Editing a nanobody against an XRE-family helix-turn-helix domain

A helical tyrosine stands out at this binding site, ringed by nanobody side chains. It belongs to our target, the helix-turn-helix domain of an XRE-family DNA-binding transcriptional regulator from Bacillales. Every structure and binding effect here is computed, not measured.

Target: MGTAIKGNVDRLLKEKGWTRYRLSKESGVSMTVIYSLDKKESGPTADTLVKMADALGSTVDALVR

Starting nanobody: QVQLVESGGGLVQPGGRLRLSCAASGFTDNDYVMQWYRQSPGTERELVAAIDSSGSDTDYGDSVKGRFTISRDNAKTTVYLEMNSLKPEDTATYYCSADYRYPQYWGRGTQVTVSS

The two are predicted to dock like this:
Amino acid sequence: MGTAIKGNVDRLLKEKGWTRYRLSKESGVSMTVIYSLDKKESGPTADTLVKMADALGSTVDALVR
Amino acid sequence: QVQLVESGGGLVQPGGRLRLSCAASGFTDNDYVMQWYRQSPGTERELVAAIDSSGSDTDYGDSVKGRFTISRDNAKTTVYLEMNSLKPEDTATYYCSADYRYPQYWGRGTQVTVSS
Repeated sequence: MGTAIKGNVDRLLKEKGWTRYRLSKESGVSMTVIYSLDKKESGPTADTLVKMADALGSTVDALVR
Repeated sequence: QVQLVESGGGLVQPGGRLRLSCAASGFTDNDYVMQWYRQSPGTERELVAAIDSSGSDTDYGDSVKGRFTISRDNAKTTVYLEMNSLKPEDTATYYCSADYRYPQYWGRGTQVTVSS
């Protein structure tokens, strides 16, 4: 689950030419969370997923599948 | 070629201090975010600290907040981690990482051991 989220976020960042830092600033999600998306114990919160999806111009579904 | 080289690790007693350095080379400018991660055997790698390209925007993992300070010297292309009040739980391999446009770059790590 968490691995898929990191992969999807990284793909979308690459497509937009964004750094993870820019995602942090555009989404309001802390650097700590953005740079820890590959943790297996738990994924990001629903609020965090919404914020990242909105900044990326995408959907929560696209981030989690 | 981009290279990140950590140094400053070692053995220290509980309550001690260490300063880690991460020397960066091969970047064409200073426009990258730097991070420190750490990993103990049998655990997932965890983010310790991050610092933006200017050095003014920093963030820390909850377990190190108030004890560790990240900083950078862009003239020397080096990022530092000042570690104070060290605990046995801080024992890990510490990796620096750079996020420069794309992809993320990694150092080889330096060992920190906090033990009596």

Numbering runs sequentially along each chain, with no antibody scheme. That tyrosine is target Y35, and residues not marked as the target's are the nanobody's. Each step edits the current lead, the best design so far, and is compared with it.

1. Q: What does D52T do in CDR2? A: It is predicted to leave binding about the same, so it is set aside. Threonine rests against target Y21 as aspartate does, suggesting this contact needs no charge. Small gains elsewhere, including D57 against the same ring, bring no clear benefit.

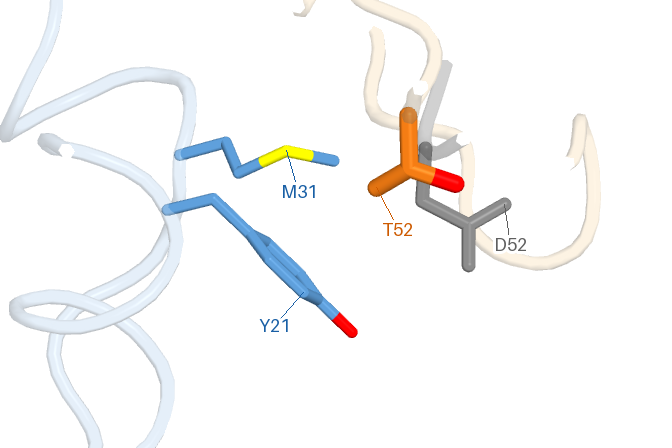
D52T beside target Y21 and M31, with the old side chain gray, the new one orange and target residues blue. Here and below, any dashes link polar atoms that lie close in one sampled model; a bond that most other predictions lack is treated as absent in the text.

2. Q: How does A50W fare in CDR2? A: Expected affinity hardly moves, and alanine stays. Tryptophan keeps the contact with target M31 and reaches target Y21. However, V33 and Y37 lose their hold on target Y35, which may cancel the gain.

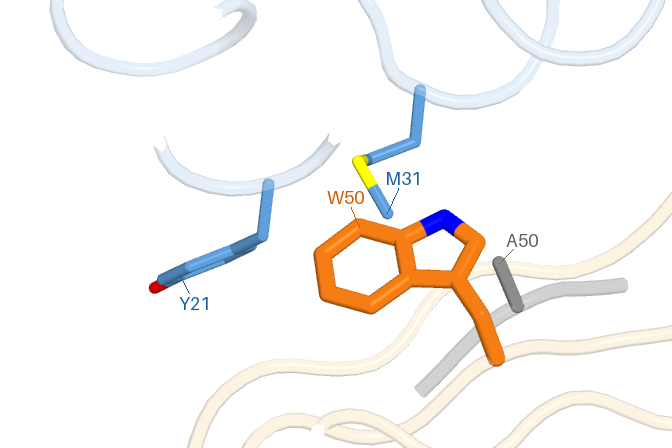
A50W with target Y21 and M31.

3. Q: What about R101K in CDR3? A: No real change in binding is predicted, and arginine remains. Both long, positive side chains only graze target W18 and T19, so the interface probably notices little difference.

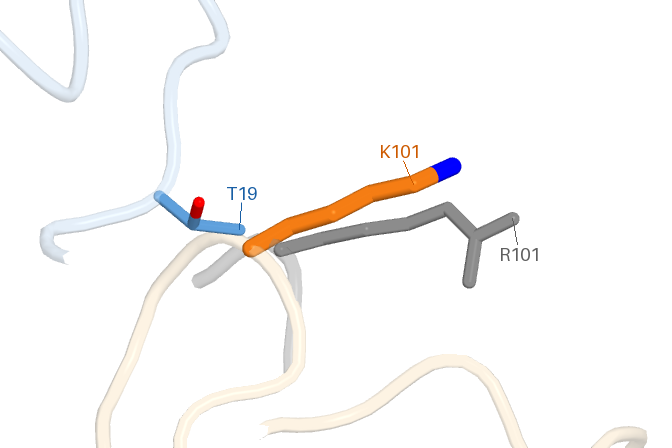
R101K with target T19.

4. Q: What happens with A50R in CDR2? A: The swap is predicted to diminish binding and is dropped. Alanine sits against target M31, while the variant has no dependable modelled pose. Since bulky tryptophan is tolerated, charge beside that greasy methionine is a likelier problem than size.

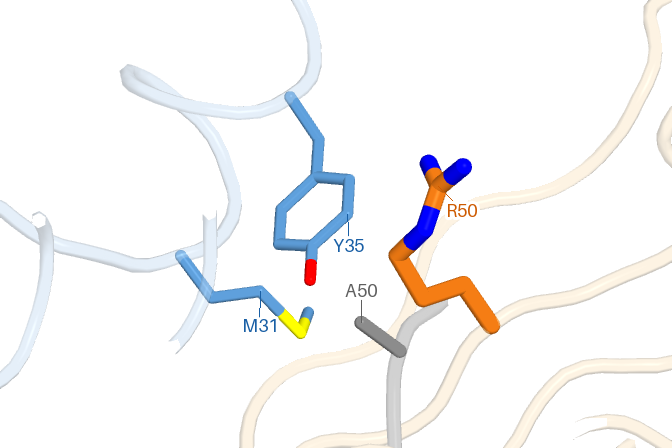
A50R with target M31 and Y35.

5. Q: Does D57E in CDR2 matter? A: Affinity is expected to stay similar, and the current lead stands. Aspartate hydrogen-bonds to target Y21 and forms a salt bridge with target K25. Glutamate keeps the charge, but its pose is too uncertain to say whether those links survive.

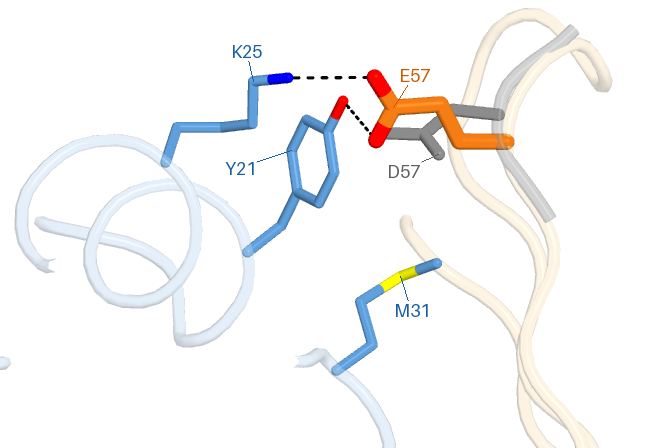
D57E with target Y21, K25 and M31.

6. Q: How do Q35F in CDR1 and D59N in CDR2 do together? A: They are expected to reduce affinity, and neither is kept. Q35 lies against target Y35, while D59 touches target M31 and hydrogen-bonds to target T32. With no reliable pose, a bulkier ring and a lost charge both remain suspects.

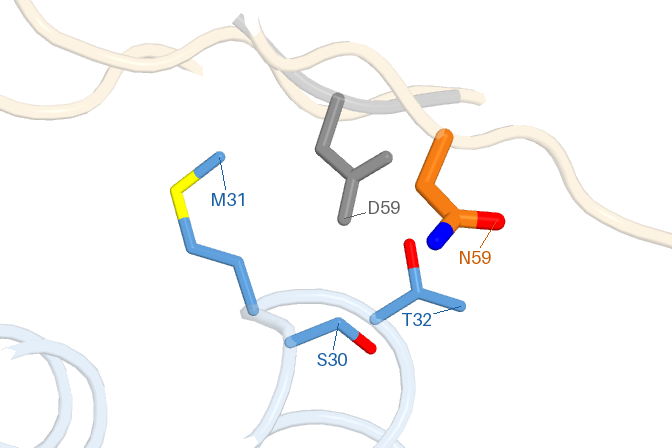
D59N with target S30, M31 and T32.

7. Q: What comes of Y102H in CDR3? A: Predicted binding holds level, so tyrosine stays. Histidine preserves the packing on target K14 and adds hydrogen bonds to target R20 and the backbone of target D10. The extra contacts bring no evident advantage.

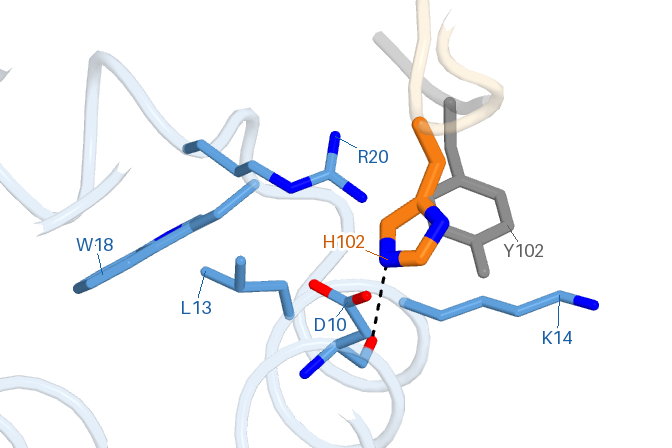
Y102H with target D10, L13, K14, W18 and R20.

8. Q: What if D57P in CDR2 joins R101Q in CDR3? A: The pair is predicted to diminish binding and is discarded. No trustworthy pose emerges. Proline cannot reproduce aspartate's bonds to target Y21 and K25, whereas R101 has little contact to lose. That points toward D57P without isolating it.

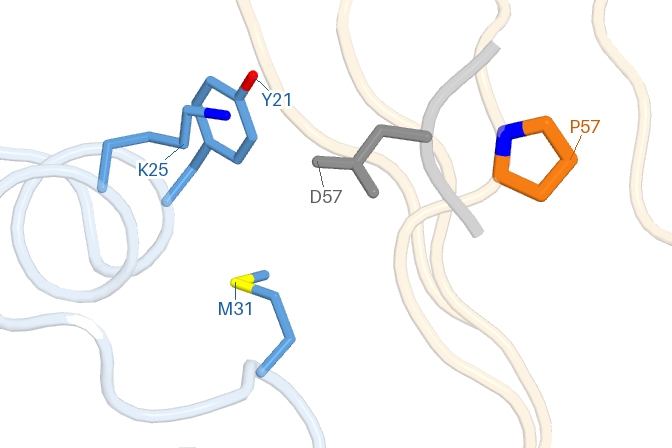
D57P with target Y21, K25 and M31.

9. Q: How about V33Y in CDR1 with D59H in CDR2? A: Together they are expected to reduce affinity, leaving the current lead in place. V33 nestles against target Y21 and Y35, where another ring might be crowded, and D59H replaces the partner of target T32. The pose is unresolved, and neither swap can be singled out.

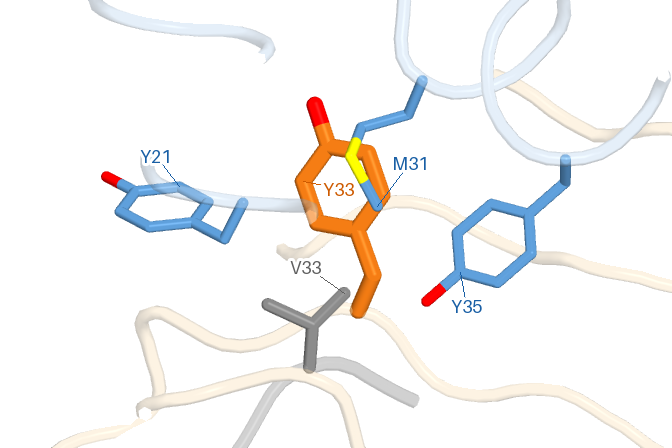
V33Y with target Y21, M31 and Y35.

10. Q: What does Y102D do in CDR3? A: It is predicted to diminish binding and goes no further. Tyrosine and histidine both lay a ring against target K14. Aspartate offers no ring and may be repelled by target D10, though there is no firm pose to confirm this.

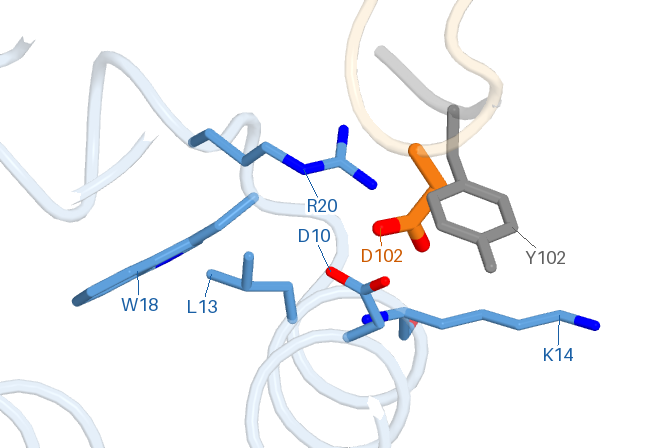
Y102D laid onto the earlier design's pose, with target D10, L13, K14, W18 and R20.

11. Q: What follows from D52S in CDR2 plus R101Y in CDR3? A: The pair is predicted to boost binding, and both enter the current lead. Serine maintains the contact with target Y21, while tyrosine settles against target T19, which arginine only brushes. That closer fit may help, but the swaps share the credit.

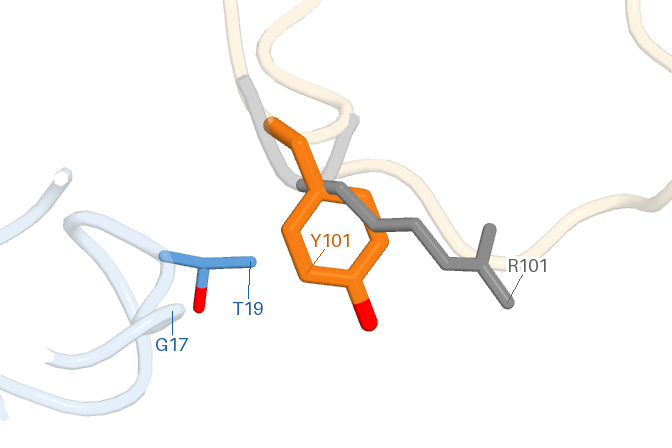
R101Y with target G17 and T19.

12. Q: How do S52N in CDR2 and D99Y in CDR3 fare? A: They are expected to reduce affinity sharply, and both are rejected. S52 touches target Y21, while D99 forms a salt bridge with target R20 and a hydrogen bond with target Y35. Tyrosine cannot supply that negative charge, though the pairing and an uncertain pose leave the cause open.

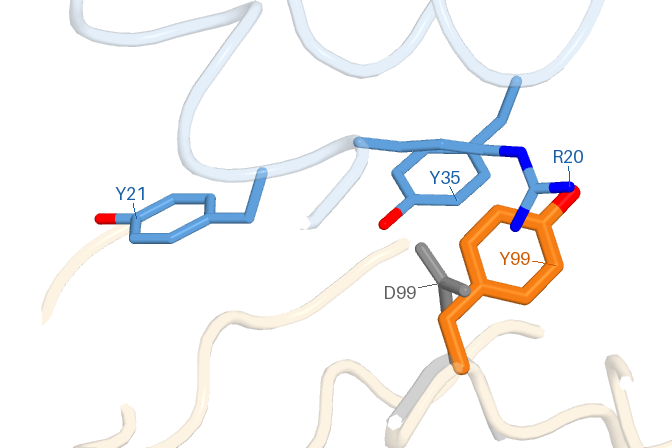
D99Y laid onto the earlier design's pose, with target R20, Y21 and Y35.

13. Q: What is the effect of D59P in CDR2? A: Binding is predicted to be much the same, and aspartate is retained. Proline still touches target M31 but gives up the hydrogen bonds to target T32. Those bonds seem dispensable, although new contacts from D99 and Q104 to target R20 may compensate.

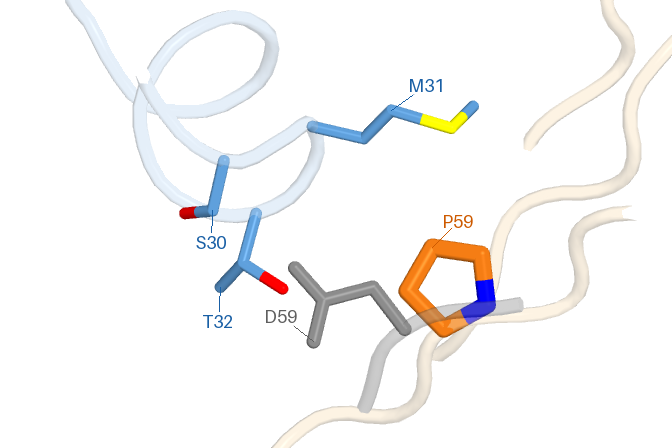
D59P with target S30, M31 and T32.

14. Q: And D99L in CDR3? A: This swap is predicted to diminish binding greatly and is left behind. Leucine is close to aspartate in size but can neither pair with target R20 nor hydrogen-bond to target Y35. The pose is again unreliable, yet both replacements at 99 suggest the carboxylate matters.

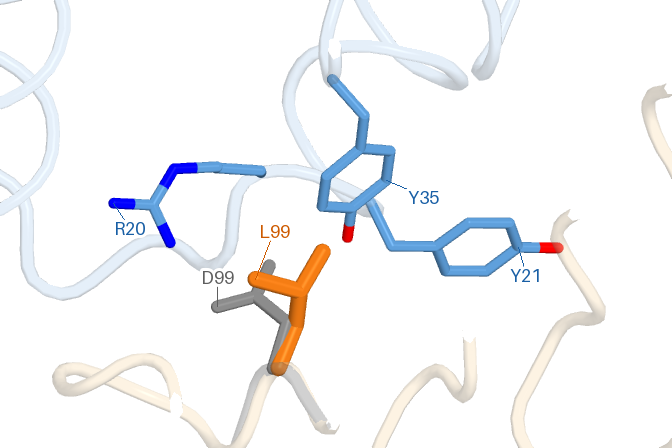
D99L laid onto the earlier design's pose, with target R20, Y21 and Y35.

15. Q: What does Q35I do in CDR1? A: It is expected to enhance affinity and joins the current lead. Both side chains lie against target Y35. A compact, nonpolar isoleucine plausibly suits that ring better than a polar amide does.

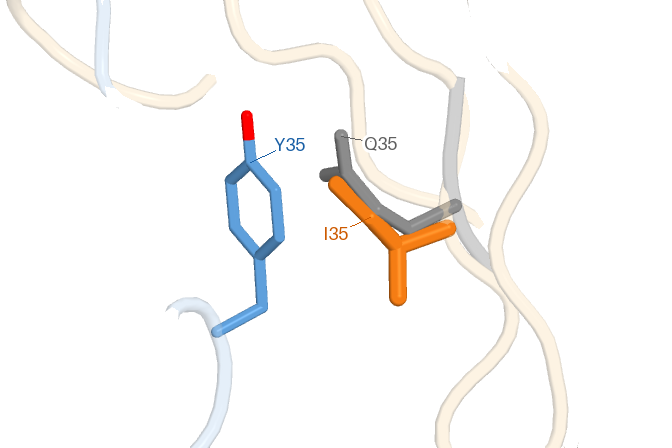
Q35I with target Y35.

16. Q: How does D29F in CDR1 turn out? A: It is predicted to boost binding greatly and is carried forward. Neither residue makes lasting contact with the target. Elsewhere, Y100 gains a contact with target T19, and D59 loses its bond to the backbone of target T32. A change in loop shape is possible, but the contacts do not explain so large an effect.

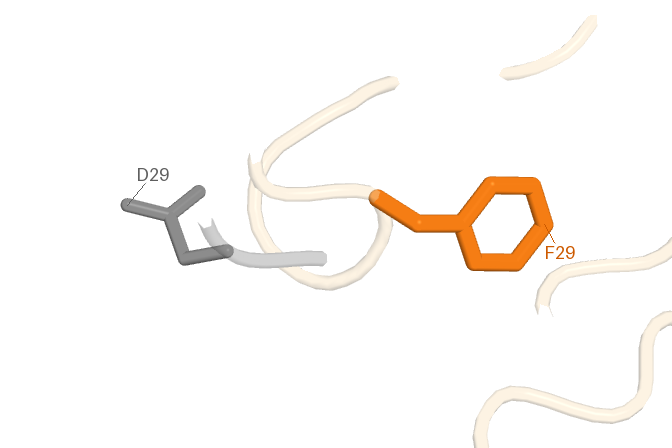
D29F, with the old binder laid onto the new pose and no target residue close enough to draw.

17. Q: What do S52L and T58S do in CDR2? A: They are expected to reduce affinity steeply, so the current lead stands. Leucine touches target M31 as well as target Y21, and position 58 loses its faint contact with target M31. Although D59 gains hydrogen bonds to target T32, both V33's packing and D57's hydrogen bond to target Y21 disappear. Leucine may be displacing its neighbors, but T58S could contribute.

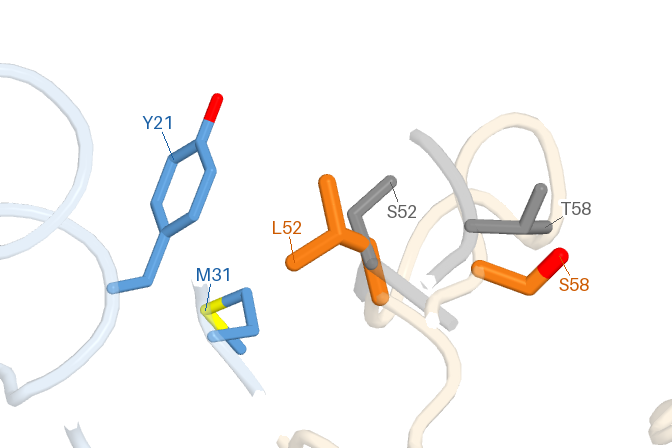
S52L and T58S with target Y21 and M31.

18. Q: What about S53P in CDR2? A: Expected affinity is essentially unchanged, and serine stays. Proline reaches target Y21, where serine has no stable contact, but the added touch appears to count for little.

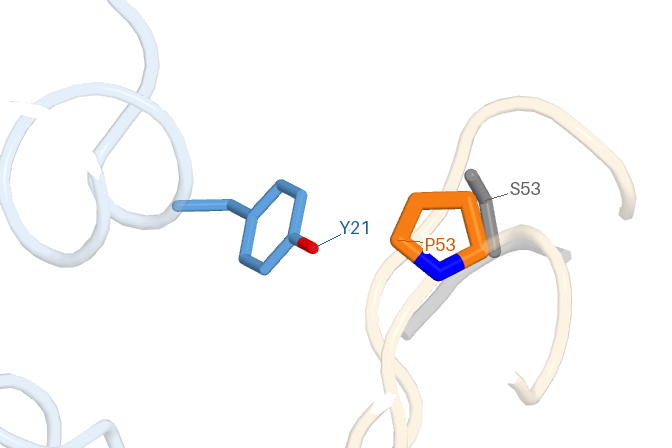
S53P with target Y21.

The best design overall carries D29F, Q35I, D52S and R101Y. It has a confidently modelled interface and is predicted to bind far better than the start.

Final nanobody: QVQLVESGGGLVQPGGRLRLSCAASGFTFNDYVMIWYRQSPGTERELVAAISSSGSDTDYGDSVKGRFTISRDNAKTTVYLEMNSLKPEDTATYYCSADYYYPQYWGRGTQVTVSS

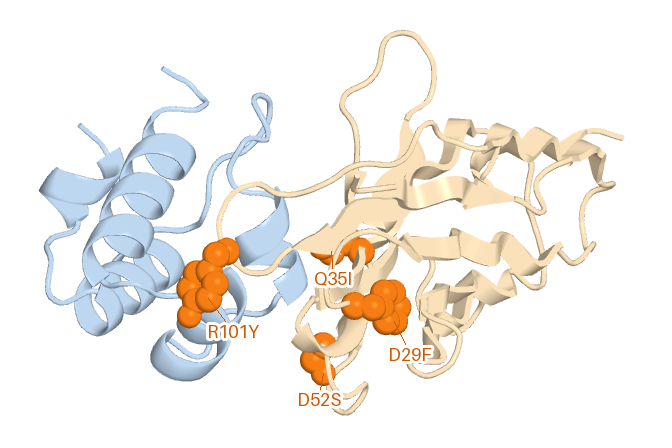
The whole final complex, with the target pale blue, the nanobody pale orange and side chains that differ from the start as orange spheres.

So what does this target want? The predictions favor compact, nonpolar side chains around target Y35, supplied by V33, I35 and L47, with Y37 bonding to its backbone. They most clearly favor an acid at 99, facing target R20 and Y35. D57 provides another acid for target K25 and Y21, with glutamate apparently tolerated.

Near target Y21 and M31, the predictions favor a small residue at 52 and an uncharged one at 50. In CDR3, tyrosines at 100 to 102 cover target T19, W18 and K14, and histidine also serves at 102. Phenylalanine at 29 brings a large predicted gain for reasons that remain unclear.

The changes to avoid, on these predictions, are losing the acid at 99, arginine at 50 and aspartate at 102. Larger residues at 33, 35 and 52 and proline at 57 also look risky, though they appear only in paired swaps. Extra contacts alone are a poor guide, since several swaps add them with no predicted benefit.